Researcher: The target is a nuclease from a Gammaproteobacteria bacterium, possibly a single domain of it: MLAKSIYKIEAVKNIYSGDDLILLLDLGHDGLYRLTRCRLVGVDAPSTFNNDNEEAINLKNFVSKALNSSSDAYVEVSSYLNNSWLVTLYTKDKETQAYISLNQVLINNGYVFNKRPR

The starting nanobody, numbered sequentially along its chain, is: QVQLQESGGGLVQAGGSLRLSCAASGIDTSYYAMAWYRQTPGKQRERIAIINVAGYTRYVDSVKGRFTISRDDAKNTMYLQMNSLIPEDTAVYYCNLLDTRGYGGVDFWGRGTQVTVSS

Predicted complex (target, then binder):
Amino acid sequence: MLAKSIYKIEAVKNIYSGDDLILLLDLGHDGLYRLTRCRLVGVDAPSTFNNDNEEAINLKNFVSKALNSSSDAYVEVSSYLNNSWLVTLYTKDKETQAYISLNQVLINNGYVFNKRPR
Amino acid sequence: QVQLQESGGGLVQAGGSLRLSCAASGIDTSYYAMAWYRQTPGKQRERIAIINVAGYTRYVDSVKGRFTISRDDAKNTMYLQMNSLIPEDTAVYYCNLLDTRGYGGVDFWGRGTQVTVSS
């Protein structure tokens, strides 16, 4: 039996940083939803806790805007960990109609492990 | 179709200022880092300023402190404020969106905008 790994994002409940969110996921079983803490796989975003800075806030706001501007967003799960799911987050570019990996956008912008002196 | 159009160049005396604009269409600029390049005849095109999706900026040393890159994604537009211009800043200036080919885009350059700084 193949495990389901792709879930539509029903709502964004919280964004803690550019790579740490709480999402309401549609599990695809007649109104079965899961409030899920998600971490973006491969992404190392600056923290907004105790070191709250403009870059960290702006990146959080970028992710928020991307999710709010897309009518069709979903996650693909890489790992179902105890405290969070490791996911790839996809939104749609409204101009091109292409799905964009927000993980890859952040990676392309330098938010990867061991590459962060900013 | 993605199109980029630079504007705001011209002739200016040394010590003067110019503001360049780059208007994009056919793409949502908010997903991309954006950059300004310049090129003088016979030399390679040089990336001089970059601004990422979170507003973090980097500059080459020759323009740091004099040039300021900014973005307004609501208008799909990027700017370069150029202060304290020197004759060595004379070049054609281009804008580009980074990593568009990774999302099915093409590497597209407009005509650029000429900046000429007289002594």

Modeller: All the structures and changes in binding here are predictions, not measurements.

Researcher: Does the N52L mutant bind less or more avidly than the starting design, our first baseline?

Modeller: Less avidly, by prediction. The binder's N52, in CDR2, rests against target N109 and hydrogen-bonds to target Y111. Leucine is similar in size but cannot make that bond, which may be why the mutant has no reliable pose.

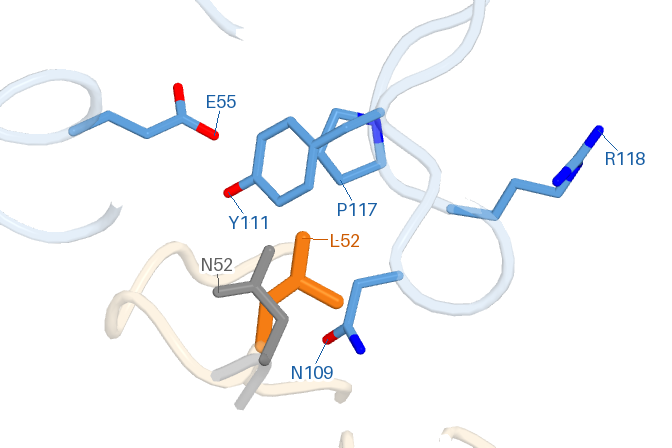
N52L near target N109 and Y111, with the old side chain gray, the new one orange and target residues blue. These views use one predicted model apiece and draw its polar contacts as dashes; a bond that most other predictions lack is treated as absent in the text.

Researcher: Which way does binding move with A33N?

Modeller: Sharply downward in the prediction. The binder's A33, in CDR1, only grazes target N109, and with asparagine the placement becomes uncertain. There may be little room for a larger side chain.

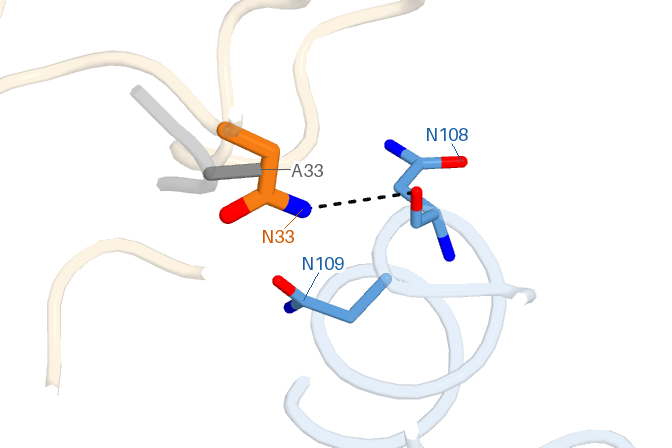
A33N beside target N108 and N109.

Researcher: Does the mutant with Y31M and A54N retain less affinity than the baseline?

Modeller: Yes, far less is predicted, with no dependable pose. The binder's Y31, in CDR1, lies against target F62, A66, D93, I100 and L102, and hydrogen-bonds to T91 and the K92 backbone. Its A54, in CDR2, nestles against target N58 and L59, with a backbone hydrogen bond to N58. Losing the ring or crowding the alanine's site could each be responsible.

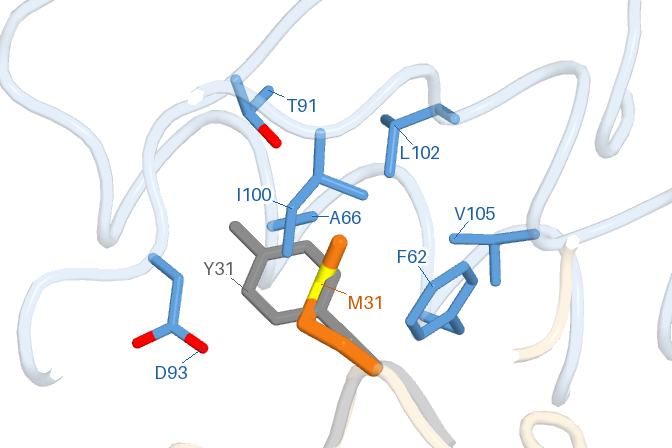
Y31M overlaid on the baseline pose, near target F62, I100 and L102.

Researcher: Do D28S and V53I together compromise recognition of the target?

Modeller: No, predicted recognition improves. In CDR1, the binder's D28 sits near target D93, a like charge, whereas serine hydrogen-bonds to it. In CDR2, isoleucine keeps valine's contacts with target F62 and N109, including the backbone hydrogen bond, and also reaches L59. Relieved repulsion and fuller hydrophobic packing could both contribute. Both swaps enter the baseline.

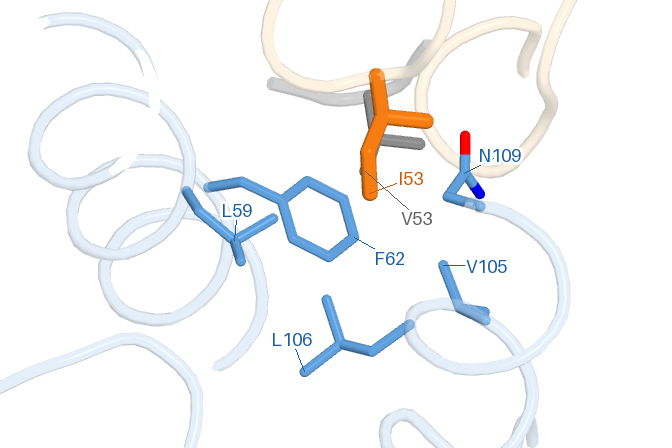
V53I among target L59, F62, V105 and N109.

Researcher: With Y31V and Y56W, is binding less or more avid?

Modeller: Much less avid, as modelled, and no clear pose emerges. The binder's Y31 now covers target F62, D93, I100 and V105, a span valine probably cannot match. Its Y56, in CDR2, only brushes target E55, though tryptophan's bulk could share the blame.

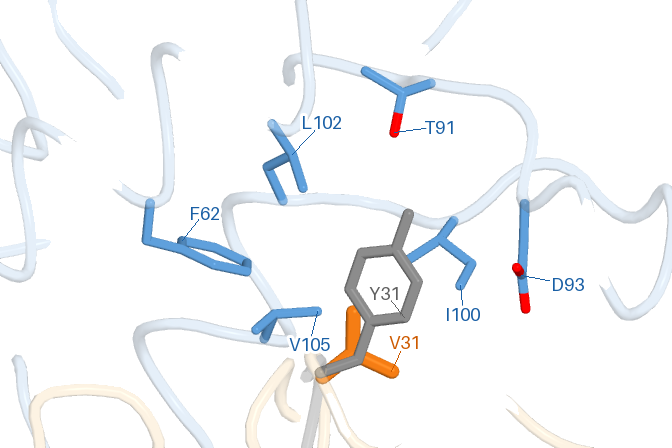
Y31V overlaid on the baseline pose, near target F62, I100 and V105.

Researcher: Where does binding go with S28P and Y56N?

Modeller: It is predicted to stay about level. Proline gives up serine's hydrogen bond to target D93, while asparagine gains one to target E55. The binder's D99, in CDR3, also forms a salt bridge with target R118. Gains and losses may cancel, and neither swap is kept.

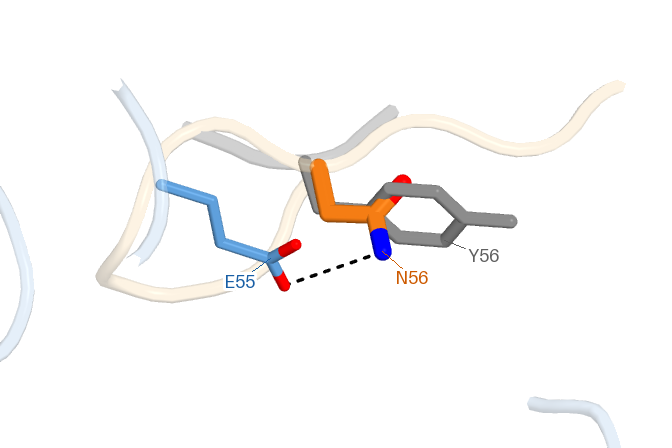
Y56N beside target E55.

Researcher: Is affinity lower with S28N and N52L?

Modeller: Yes, computed affinity is far lower, and the pose is unreliable. The binder's S28 hydrogen-bonds to target D93, and its N52 to target Y111 and the N109 backbone. N52L already hurts alone, so its lost polar group is a likely cause, but the share of S28N is unknown.

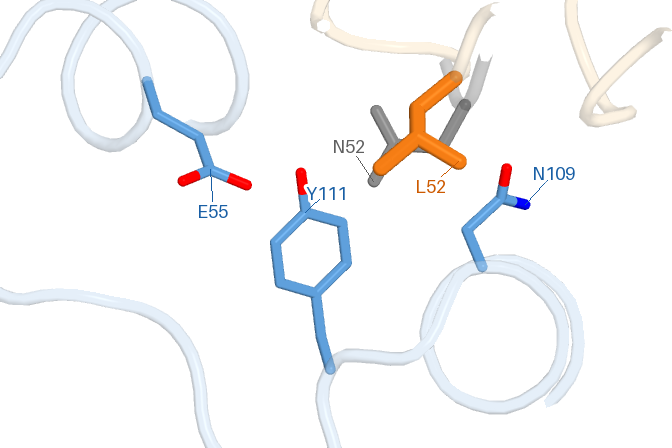
N52L near target E55, N109 and Y111.

Researcher: Does I53W impair recognition?

Modeller: Yes, severely, according to the prediction. The binder's I53 fits against target L59, F62 and N109. Tryptophan is also hydrophobic, but yields no convincing pose, suggesting it is too large for this spot.

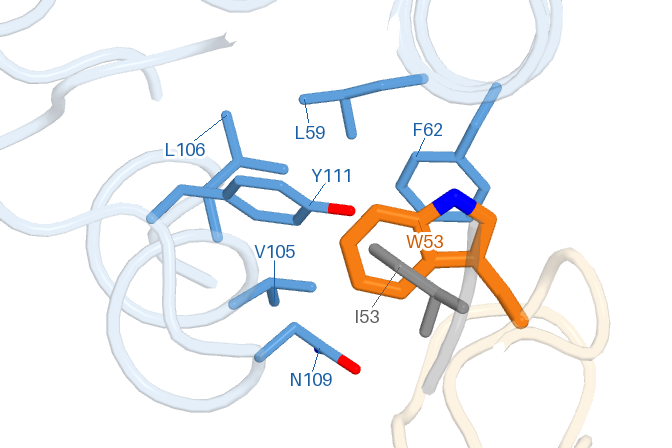
I53W among target L59, F62 and N109.

Researcher: Does the mutant with Y31F and D99T bind less or more avidly?

Modeller: About equally, in the model. Phenylalanine preserves tyrosine's packing on target F62, D93, I100 and V105, so the hydroxyl looks dispensable. Threonine has less contact with target N108 than aspartate does, but the binder's R101 now leans on that residue. The baseline stays.

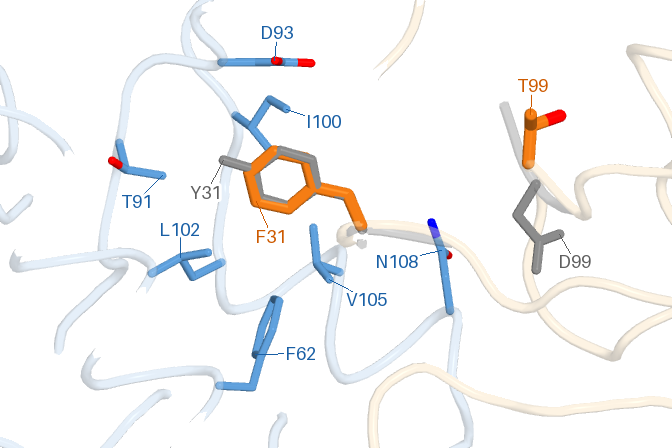
Y31F and D99T with target F62, I100, V105 and N108.

Researcher: In which direction does Y56S move binding?

Modeller: Upward, by prediction. Tyrosine and serine both make only glancing contact with target E55, so the local contacts don't explain it. The binder's Y31 does gain contact with target L102, so perhaps shedding a little-used ring lets the nanobody settle better. Y56S joins the baseline.

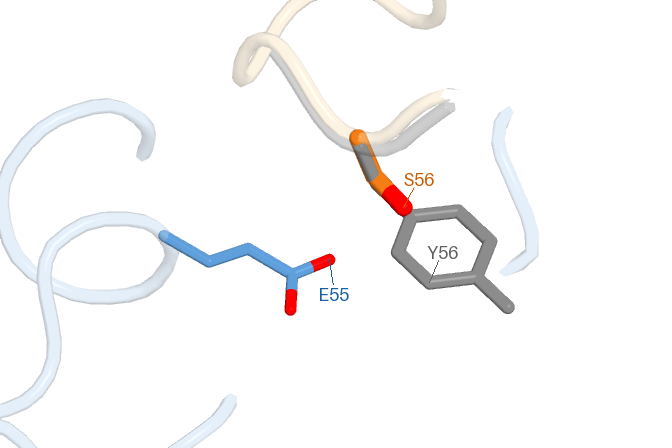
Y56S beside target E55.

Researcher: Do Y31I and S56N leave the binder with less affinity?

Modeller: Yes, much less is expected, with no trustworthy pose. The binder's S56 hardly meets target E55, and asparagine is tolerated there alongside S28P. Suspicion therefore falls on isoleucine, whose branched chain may not replace a flat ring across target F62, I100, L102 and V105.

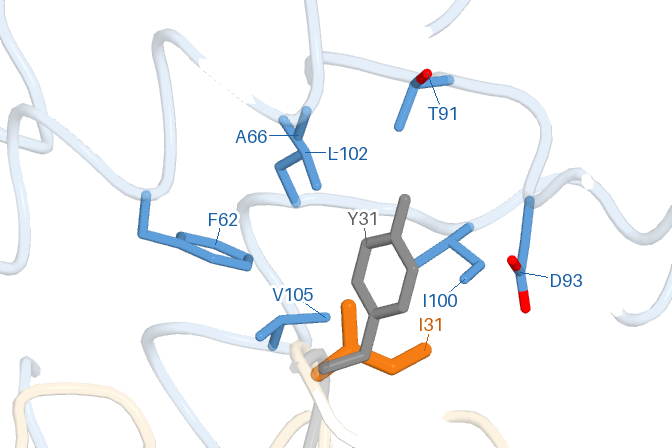
Y31I overlaid on the baseline pose, near target F62, I100, L102 and V105.

Researcher: Does recognition suffer with D99V?

Modeller: Yes, it is predicted to weaken. The binder's D99 rests against target N108, whereas valine makes no lasting contact. The binder's A33 gains a backbone hydrogen bond to target N109, but its S28 loses the bond to target D93. Since threonine is tolerated alongside Y31F, position 99 may prefer polarity without needing a charge.

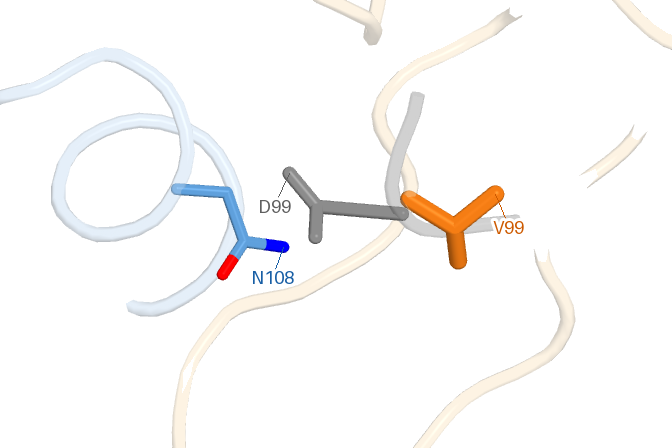
D99V beside target N108.

Researcher: On the baseline carrying S56, does I53W bind less or more avidly?

Modeller: Far less avidly in the prediction, again without a settled pose. The binder's I53 now touches target V105 as well as L59, F62 and N109, and the site still seems too tight for tryptophan.

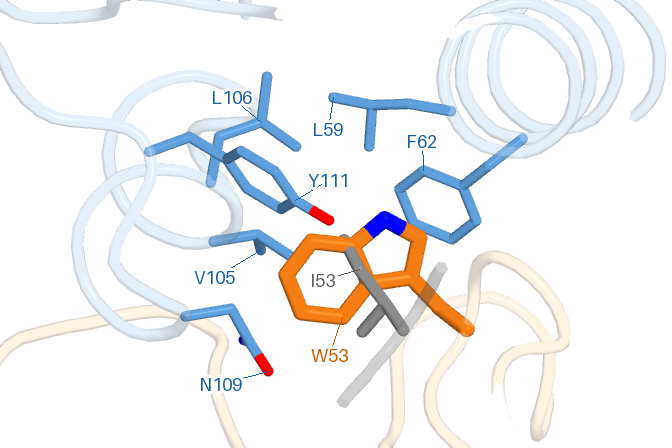
I53W among target L59, F62, V105 and N109.

Researcher: Which way does binding go with I53S?

Modeller: Steeply downward, as computed, and the placement is uncertain. Serine is small and polar, so it probably cannot replace isoleucine's hydrophobic packing against target L59, F62 and V105.

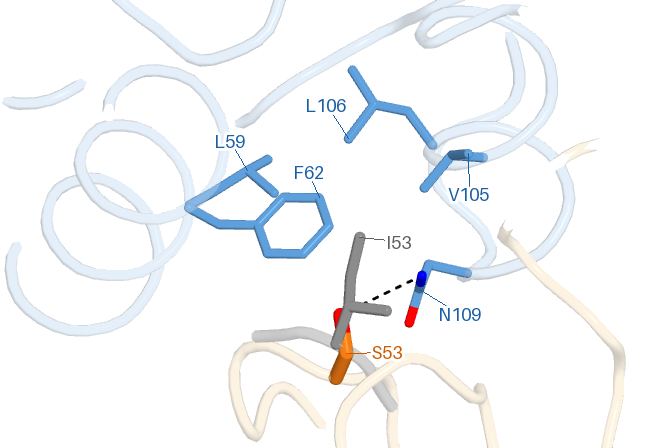
I53S among target L59, F62 and V105.

Researcher: Does the S28R mutant retain less affinity?

Modeller: Yes, its predicted affinity is lower. Arginine might seem suited to the target's acidic D93 and E95, but it only skims them, and serine's hydrogen bond to D93 is lost. An opposite charge apparently offers little unless it is positioned to pair.

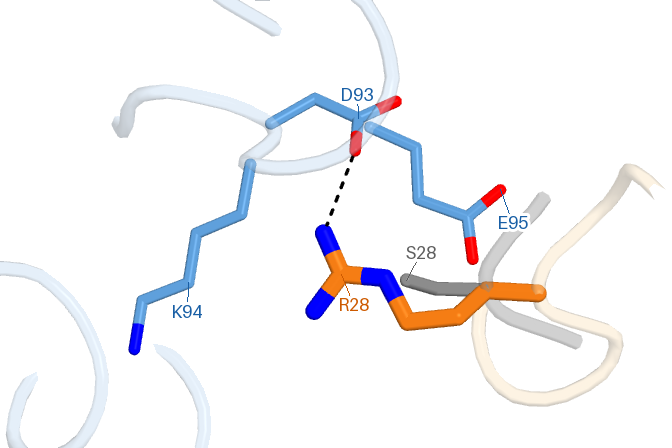
S28R near target D93, K94 and E95.

Researcher: Does I53N compromise recognition?

Modeller: Yes, the modelled loss is large, with no credible pose. Asparagine is near isoleucine in size, but its amide would face target L59, F62 and V105. That suggests this position needs hydrophobic character as well as fit.

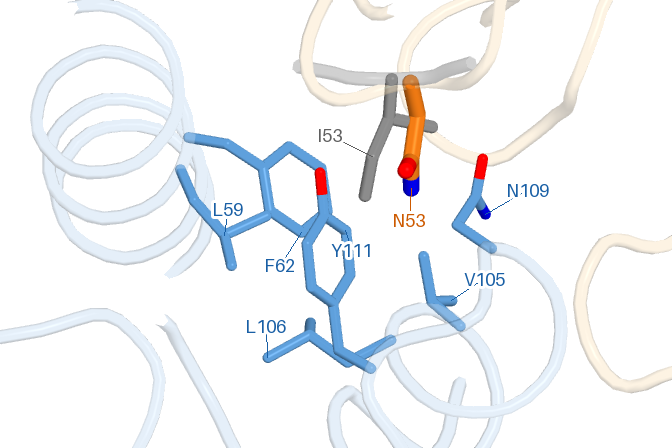
I53N overlaid on the baseline pose, among target L59, F62 and V105.

Researcher: Is binding less or more avid with S28A and Y31K?

Modeller: Much less avid, by prediction, and the pose is in doubt. Alanine cannot make serine's hydrogen bond to target D93, and lysine brings a charge to the hydrophobic patch around target F62 and I100. Every mutant lacking a ring at binder position 31 fares badly, which points to lysine, though each carries a second swap.

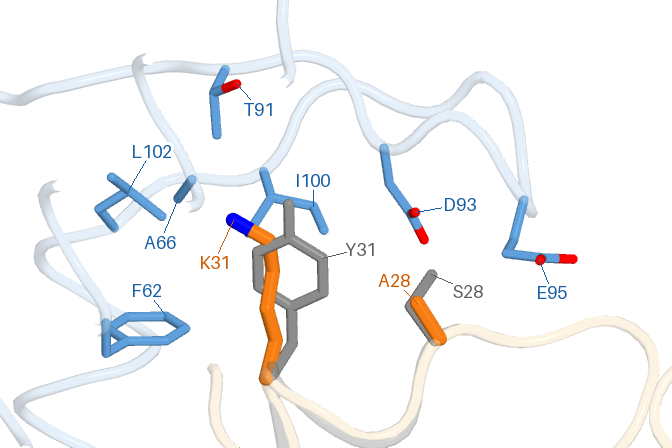
Y31K and S28A overlaid on the baseline pose, near target F62, D93 and I100.

Researcher: What direction does binding take with S30D?

Modeller: Upward, in the model. The binder's S30, in CDR1, just brushes target F62, while aspartate forms a salt bridge with target K65. The pose shifts, and the binder's T100, in CDR3, gains hydrogen bonds to target N108 and N109. Its S28 loses the bond to target D93, and its Y31 leaves target D93 and L102. The new charge pair and reseating presumably outweigh those losses. S30D enters the baseline.

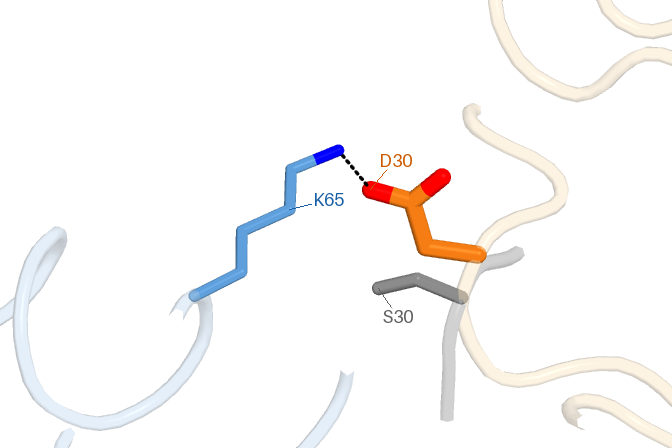
S30D beside target K65.

Researcher: Do N52Y and I53A together lower affinity?

Modeller: Yes, less affinity is predicted. Tyrosine still touches target N109 but lacks asparagine's hydrogen bonds to its backbone and to target Y111. Alanine keeps target F62 and the backbone bond to N109 but no longer reaches L59. The binder's A54 also loses its hold on target N58. Either swap could account for the decline, and neither is kept.

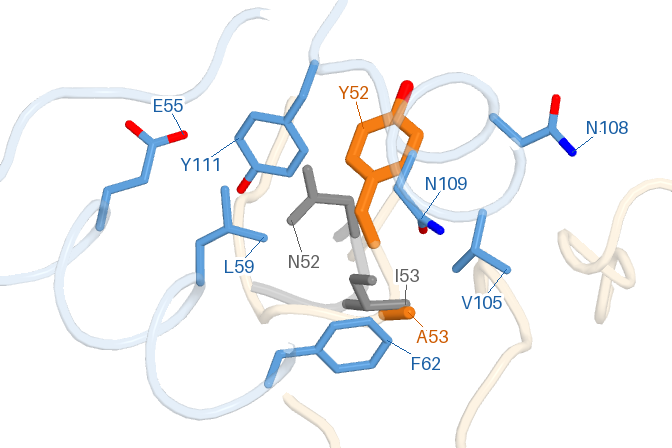
N52Y and I53A with target L59, F62, N109 and Y111.

Researcher: Which design is best overall?

Modeller: The one carrying D28S, S30D, V53I and Y56S. It has a confidently modelled interface and is predicted to bind far better than the start: QVQLQESGGGLVQAGGSLRLSCAASGISTDYYAMAWYRQTPGKQRERIAIINIAGSTRYVDSVKGRFTISRDDAKNTMYLQMNSLIPEDTAVYYCNLLDTRGYGGVDFWGRGTQVTVSS

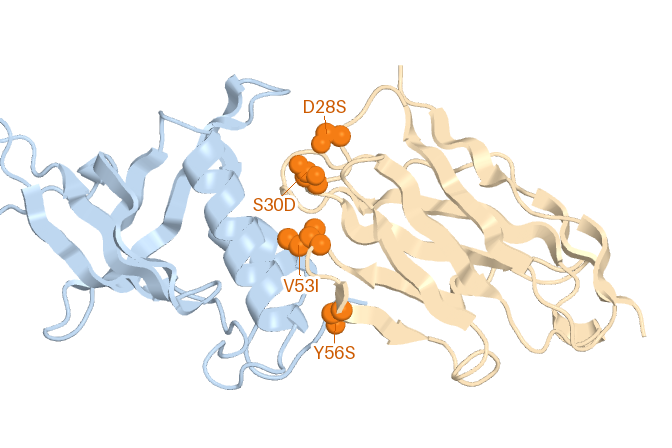
The final complex, with the target pale blue, the binder pale orange and side chains that differ from the start as orange spheres.

Researcher: What does this target want from a binder?

Modeller: The predictions favor a hydrophobic center around target F62. That means an aromatic ring at binder position 31, tyrosine or phenylalanine, against target F62, I100 and V105, and a medium aliphatic side chain such as isoleucine at 53, against target L59 and F62.

Around that center, they favor asparagine at binder position 52 for hydrogen bonds to target N109 and Y111, aspartate at 30 facing target K65, serine at 28 and 56, and a polar residue at 99. Alanine is the safest choice at 33 and 54. In the final pose, CDR3 adds T100 on target N108 and N109, R101 paired with target D93 and E95, and Y103 on target T96 and I100, though no mutant tests these.

In the binder, the predictions argue against losing the ring at 31, losing the amide at 52, or putting tryptophan or a polar side chain at 53. Arginine at 28 is also disfavored, and so, probably, is an acid there beside target D93.